The target is a BlaI/MecI/CopY family transcriptional regulator from Gemmiger formicilis.

Target sequence: MENTRPFHITKAEDQIMNILWSVKEPLSQQQIVMVASDSGEMTFKERSIFTLLNGLMDKGMVQEAGFVRSGKTYARTFQPTMTRPEWYANAVYNSLDGKEANEFLHILRRLLKEEPTE

Starting nanobody, numbered sequentially along the chain: EVQLQASGGGLVQAGGSLRLSCAASGSIVSINAVAWYRQSPGKERELVAKSGPDRTYYADSVKGRFTISNDAAKNTVDLQMNSLKPEDTAVYYCNAIMLYKSGGKIYLANVWGQGTQVTVSS

The two are predicted to dock like this:
Amino acid sequence: MENTRPFHITKAEDQIMNILWSVKEPLSQQQIVMVASDSGEMTFKERSIFTLLNGLMDKGMVQEAGFVRSGKTYARTFQPTMTRPEWYANAVYNSLDGKEANEFLHILRRLLKEEPTE
Amino acid sequence: EVQLQASGGGLVQAGGSLRLSCAASGSIVSINAVAWYRQSPGKERELVAKSGPDRTYYADSVKGRFTISNDAAKNTVDLQMNSLKPEDTAVYYCNAIMLYKSGGKIYLANVWGQGTQVTVSS
């Protein structure tokens, strides 16, 4: 049994995941860096992207999704292994006991009733 | 705590079909992402098909001929291979990202099956 905390990621990993969740298509390392850089709030150094993606793949949060052409070569693309709501649901399940999880759901439903729905 | 076991390989004539299956076992909650890779002698392992939450990918060389699927009720990951060609000859490996329960918590596992040989004769 691993001794790591399940569903725990760093700030840099979180930024990468939110980029991948937001664009709805697989991205190459360079494309991820470009989106992060364009946000004006890049939380990791460009040179770290390879290590960060490998870590996310080792955790099972990211997978290879194919290749895109990059000049005369090909670049790997990456995508999430689960949706953003699925990830958060598992994180909440692991972090809260049963009573707290039920209270969480009640509060969330109340907040959603106070928002305009689509 | 979770394992994958691949099966379904074998020898087939060009133009034929095979269905590869990869059975997951253990304390599985869900299978979130599935993939099949292959490796021919003297070549790098290549991604053949991958299914994630929003998108399914197929390599150009197999698109239209291969179909990836999973069956949550049976905990299996399948690759249906039709119109097989000699260049499809390879060892095929399944991979799955799975959620499992242990000690009251949910964990994420990136699991690989053993390879299964597919040989397509002309």

All structures here are computed, and every effect on binding comes from a calculation on the interface rather than an experiment.

What happens when the nanobody's Ser51 to Ile, in CDR2, is combined with Leu99 to Phe, in CDR3?

Result: predicted affinity is lower, so the starting design remains the template. Ser51 only grazes the target's Gln63, while Leu99 rests against its Phe7. Both replacements add bulk, but the variant has no reliable pose, and this step cannot separate their effects.

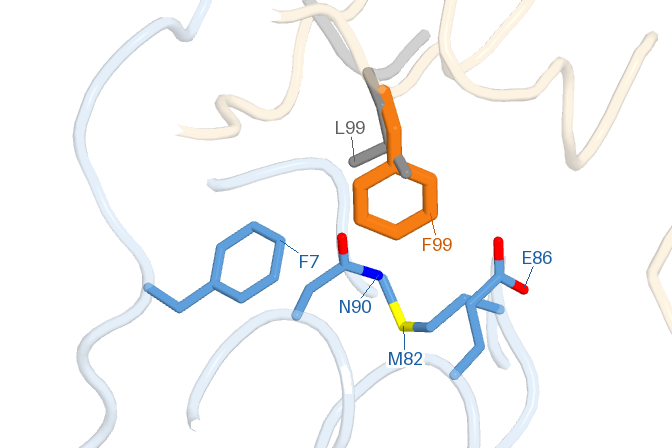
Leu99 to Phe near target Phe7, Met82, Glu86 and Asn90, with the old side chain gray, the new one orange and target residues blue. Only one of the repeated predictions is pictured each time, with dashes for its possible hydrogen bonds; the text follows the consensus of the predictions, so the two can differ.

What about two CDR3 mutations together, Tyr100 to Trp and Leu108 to Asp?

Result: the variant ranks far lower and is dropped. Tyr100 has no consistent contact, whereas Leu108 lies against target Gly60, Met61 and Met82. A charge on that nonpolar patch is plausibly costly, though the pose is uncertain and the tryptophan may also contribute.

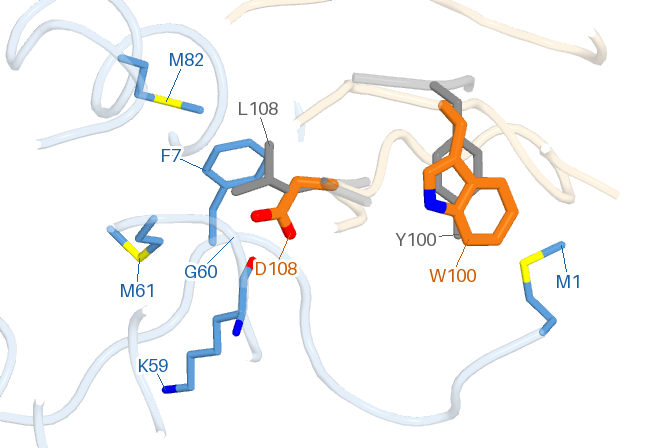
Leu108 to Asp and Tyr100 to Trp, overlaid on the template's pose near target Phe7, Gly60, Met61 and Met82.

How does Tyr107 to Asp, also in CDR3, fare alone?

Result: predicted binding is reduced, and the tyrosine stays. Its ring packs against target Pro6, a common pairing of an aromatic face with a proline. Aspartate offers no such face, a likely explanation, although the model cannot place this variant confidently.

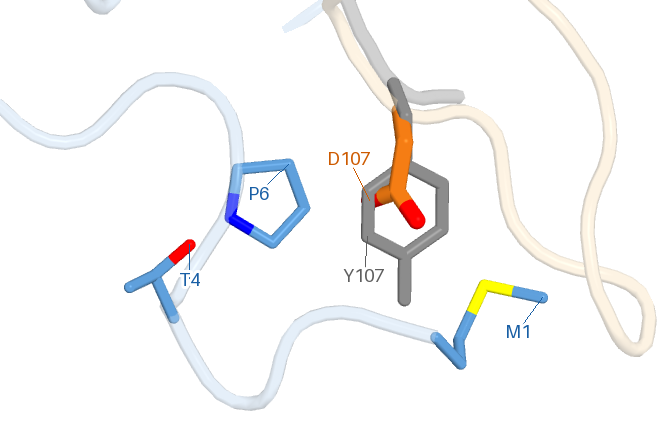
Tyr107 to Asp, overlaid on the template's pose beside target Met1, Thr4 and Pro6.

What does Tyr57 to Arg do in CDR2?

Result: predicted binding is essentially unchanged, and the template is kept. Tyrosine lies on Ala65 and Gly66 in a target strand, while arginine instead hydrogen bonds to the Ala65 backbone. The nanobody's Pro53 also loses touch with target Pro80. The new bond may roughly offset the lost packing.

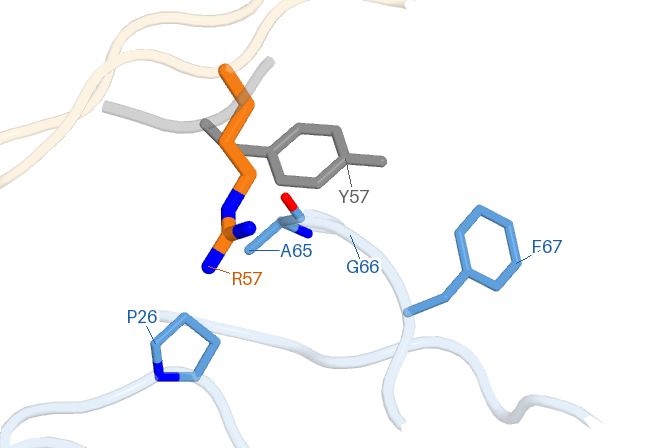
Tyr57 to Arg beside target Ala65, Gly66 and Phe67.

How does CDR3 respond to Ile97 to Pro?

Result: the variant is less likely to bind, by the model, and is set aside. Ile97 touches target Gly60 and Thr81. Proline has less reach, restricts the backbone and lacks an amide hydrogen, so it could disturb both packing and loop shape. No dependable pose is available to check this.

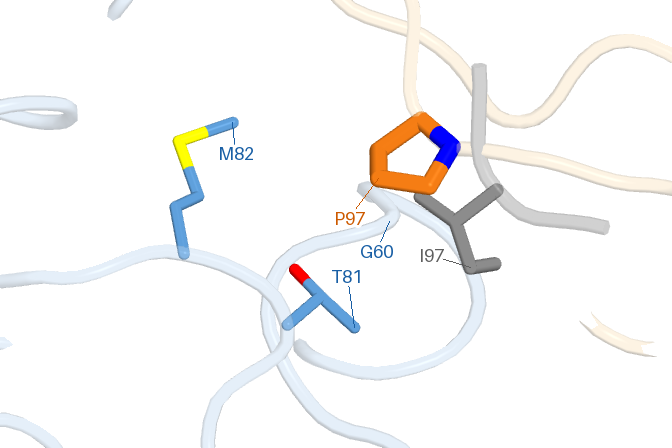
Ile97 to Pro near target Gly60, Thr81 and Met82.

What does the model make of Tyr107 to Asn?

Result: predicted affinity is much lower, so Tyr107 stays. Again the ring on target Pro6 is removed, and again the pose is unresolved. Since neutral asparagine fares poorly too, aspartate's charge is unlikely to be the whole story. The missing aromatic surface fits both outcomes.

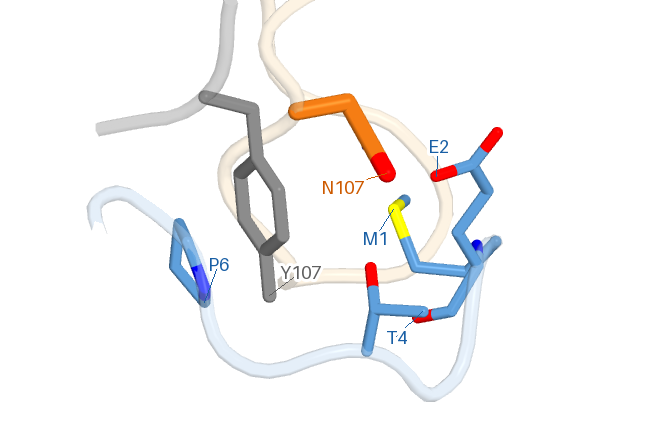
Tyr107 to Asn, overlaid on the template's pose near target Glu2, Thr4 and Pro6.

What follows from Lys50 to Arg in CDR2?

Result: the variant ranks higher and becomes the template. Both residues pack on target Gln63 and hydrogen bond to the Glu64 backbone, though arginine gives up lysine's packing on Glu64. The nanobody's framework Tyr37 gains a hydrogen bond to Glu64, and its Lys105 now packs on target Asn94. Meanwhile, its Pro53 and Arg55 lose packing on target Pro80 and Glu25, respectively. Arginine's broad, flat tip may seat the nanobody better along this strand.

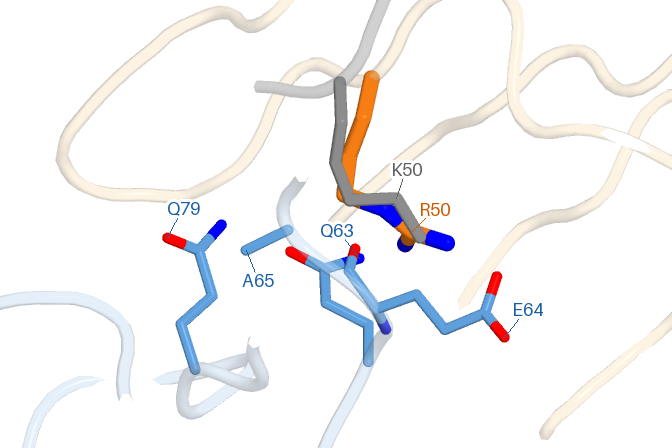
Lys50 to Arg with target Gln63, Glu64, Ala65 and Gln79.

What if Tyr57 to Trp and Tyr107 to Trp are made together?

Result: predicted binding is improved, and both mutations join the template. Trp57 keeps the contacts with target Ala65 and Gly66 and also reaches Phe67. Trp107 keeps target Pro6 and adds Thr4. Each larger ring covers more surface, but this step does not show how the gain divides between them.

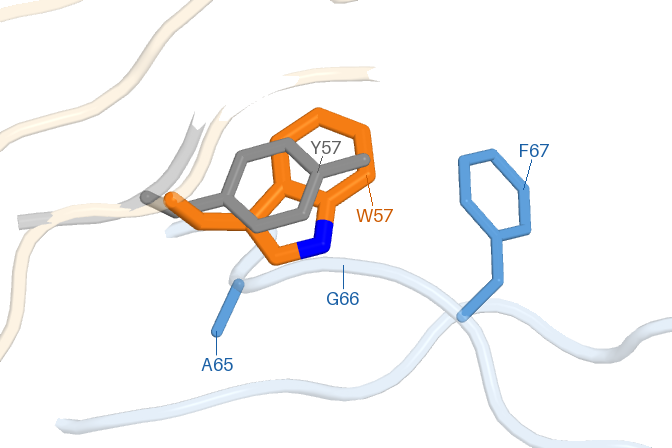
Tyr57 to Trp beside target Ala65, Gly66 and Phe67.

How does Trp57 to Arg compare?

Result: predicted affinity is lower, so Trp57 is retained. Arginine merely brushes target Ala65 and Phe67, where tryptophan covers Ala65 through Phe67. Arginine roughly matched tyrosine earlier, which suggests that tryptophan's wider ring is useful here in its own right.

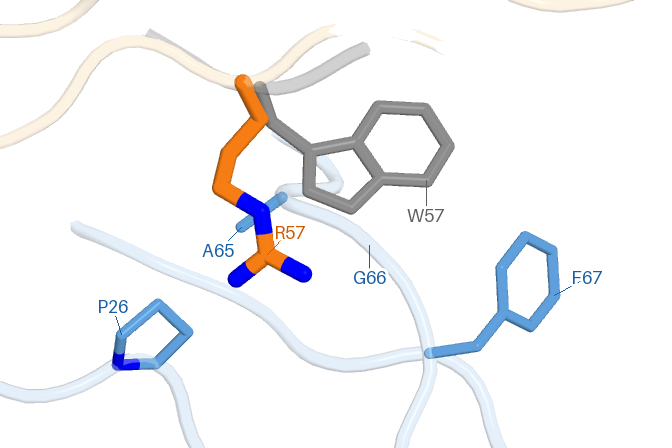
Trp57 to Arg near target Ala65, Gly66 and Phe67.

What is the effect of Ser51 to Ala in CDR2?

Result: the variant ranks about level with the template and is not adopted. Neither residue holds a steady contact with the target, so the serine hydroxyl appears to matter little at this interface.

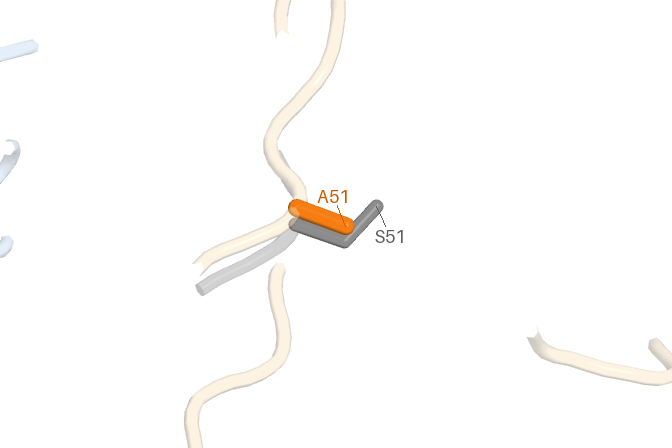
Ser51 to Ala, with no target residue close enough to be drawn.

What happens with Arg50 to Lys in the present template?

Result: predicted binding is sharply reduced, and arginine stays. Arg50 here packs on target Gln63 and Ala65, while lysine packs on Gln63 and Glu64. The nanobody's Leu47 also loses its contact with Glu64. These shifts hardly explain so large a drop, but both comparisons favor arginine, pointing to shape or hydrogen bonding geometry beyond the shared charge.

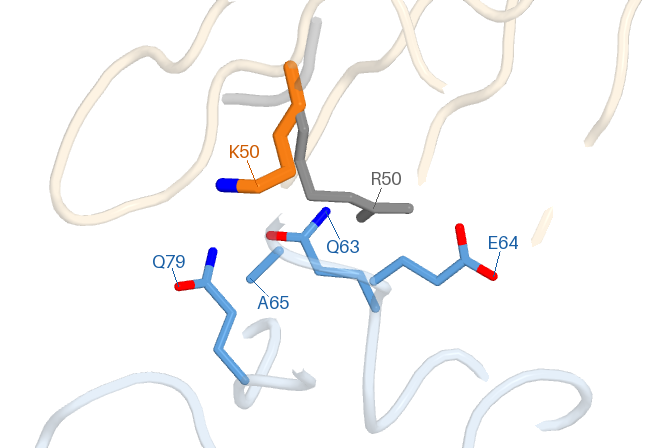
Arg50 to Lys with target Gln63, Glu64, Ala65 and Gln79.

Where does Arg55 to Met, in CDR2, leave the design?

Result: it ranks lower, and Arg55 is kept. In this template, arginine forms a salt bridge with target Glu25 and packs on Pro26 and Gln79. Methionine retains only Pro26. It is long and flexible but uncharged, so the lost ion pair and packing probably account for the difference.

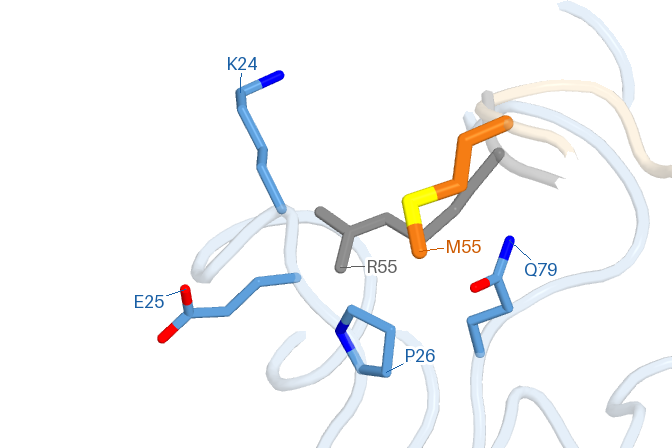
Arg55 to Met near target Glu25, Pro26 and Gln79.

What comes of Leu108 to Phe in CDR3?

Result: the variant is far less likely to bind, by the model, and leucine remains. Phenylalanine keeps target Gly60, Met61 and Met82 and adds Phe7 and Lys59, while the nanobody's Lys101 gains packing on target Tyr93. Yet two hydrogen bonds disappear, from the nanobody's Tyr37 to target Glu64 and from its Asn110 to the target's Met57 backbone. The ring may be too bulky, shifting the nanobody away from those partners.

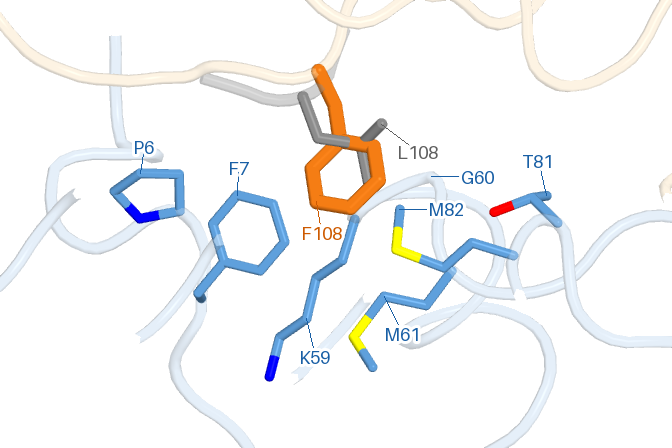
Leu108 to Phe among target Phe7, Lys59, Gly60, Met61 and Met82.

How does Leu99 to Phe fare by itself?

Result: predicted affinity is lower, so the template stands. Phenylalanine keeps leucine's contact with target Phe7 and adds Met82 and Asn90. The nanobody's Lys101 and Ile106 also gain packing on target Tyr93 and Asn90, respectively. These contacts do not explain the decline, a reminder that touching more residues need not mean fitting better.

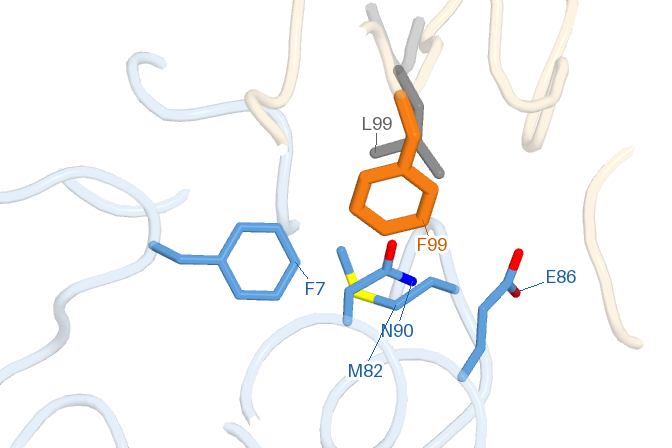
Leu99 to Phe among target Phe7, Met82, Glu86 and Asn90.

What does Ala33 to Gly do in CDR1?

Result: predicted binding is improved, and this variant becomes the template. Alanine packs on target Thr81, whereas glycine hydrogen bonds through its backbone to target Gln63. The nanobody's Asn32 gains a hydrogen bond to the Thr81 backbone, its Ser51 backbone bonds to target Gln79, and its Asp54 meets target Lys24. In exchange, its Leu47 leaves target Glu64, and its Pro53 leaves Thr81 and Met82. Removing the methyl group may let the loops settle where these hydrogen bonds can form.

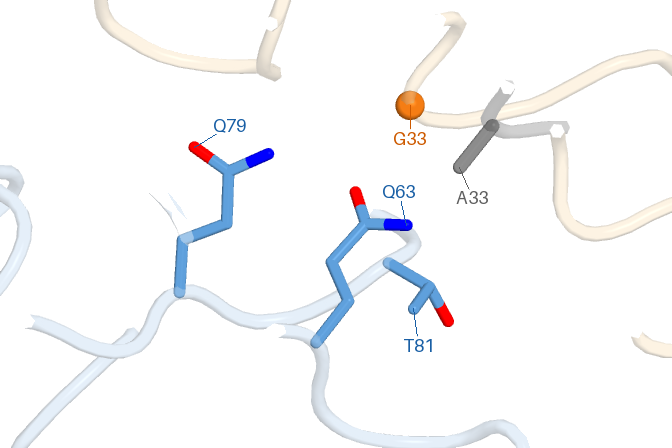
Ala33 to Gly near target Gln63, Gln79 and Thr81.

What about Asn32 to Thr in CDR1, together with Asp54 to Tyr in CDR2?

Result: predicted affinity is about the same, and neither mutation is carried forward. Threonine preserves asparagine's packing and hydrogen bond with target Thr81 but loses the bond to Glu86. Tyrosine keeps aspartate's contact with target Lys24 and adds Pro80 and Thr83. The nanobody's Pro53 regains target Pro80, Thr81 and Met82, while its Arg50 loses Ala65. Gains and losses may cancel, though neither mutation is tested alone.

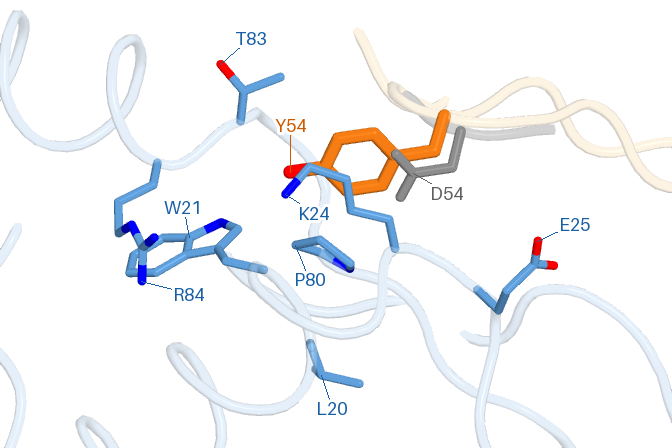
Asp54 to Tyr near target Lys24, Pro80 and Thr83.

The best design overall carries Ala33 to Gly, Lys50 to Arg, Tyr57 to Trp and Tyr107 to Trp. It ranks far higher than the start, with a confidently predicted interface.

Final sequence: EVQLQASGGGLVQAGGSLRLSCAASGSIVSINGVAWYRQSPGKERELVARSGPDRTWYADSVKGRFTISNDAAKNTVDLQMNSLKPEDTAVYYCNAIMLYKSGGKIWLANVWGQGTQVTVSS

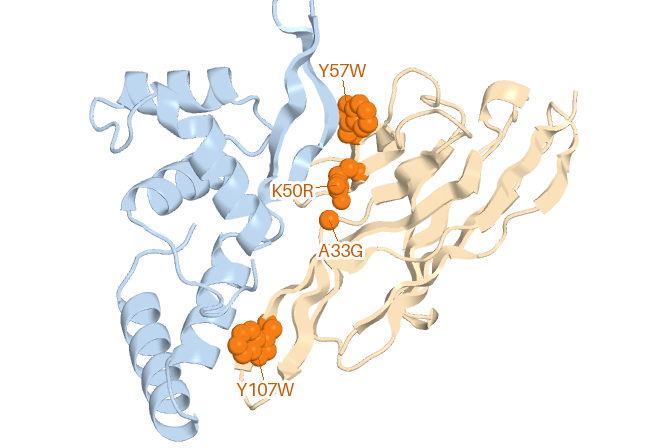
The final complex, with the target pale blue, the nanobody pale orange and side chains that differ from the start as orange spheres.

What, then, does this target want from a binder? Along its strand from Gln63 to Phe67, the predictions favor arginine at nanobody position 50 and tryptophan at 57, with Tyr37 hydrogen bonding to target Glu64. They favor glycine at 33, accompanied by hydrogen bonds to target Gln63, Gln79 and Thr81. Arginine is preferred to methionine at 55, beside target Pro26, although its salt bridge is absent from the final model.

In CDR3, the predictions favor an aromatic ring at 107 over target Pro6, and medium-sized aliphatic side chains at 97, 99 and 108 against target Phe7, Gly60, Thr81 and Met82. The nanobody's Lys101, Lys105 and Ile106 also hold the target helix at Tyr93 and Asn94, though no step varies them. The substitutions to avoid, by the model, are small polar residues at 107, proline at 97, lysine at 50, and phenylalanine at 99 or 108, even where the larger ring makes more contacts.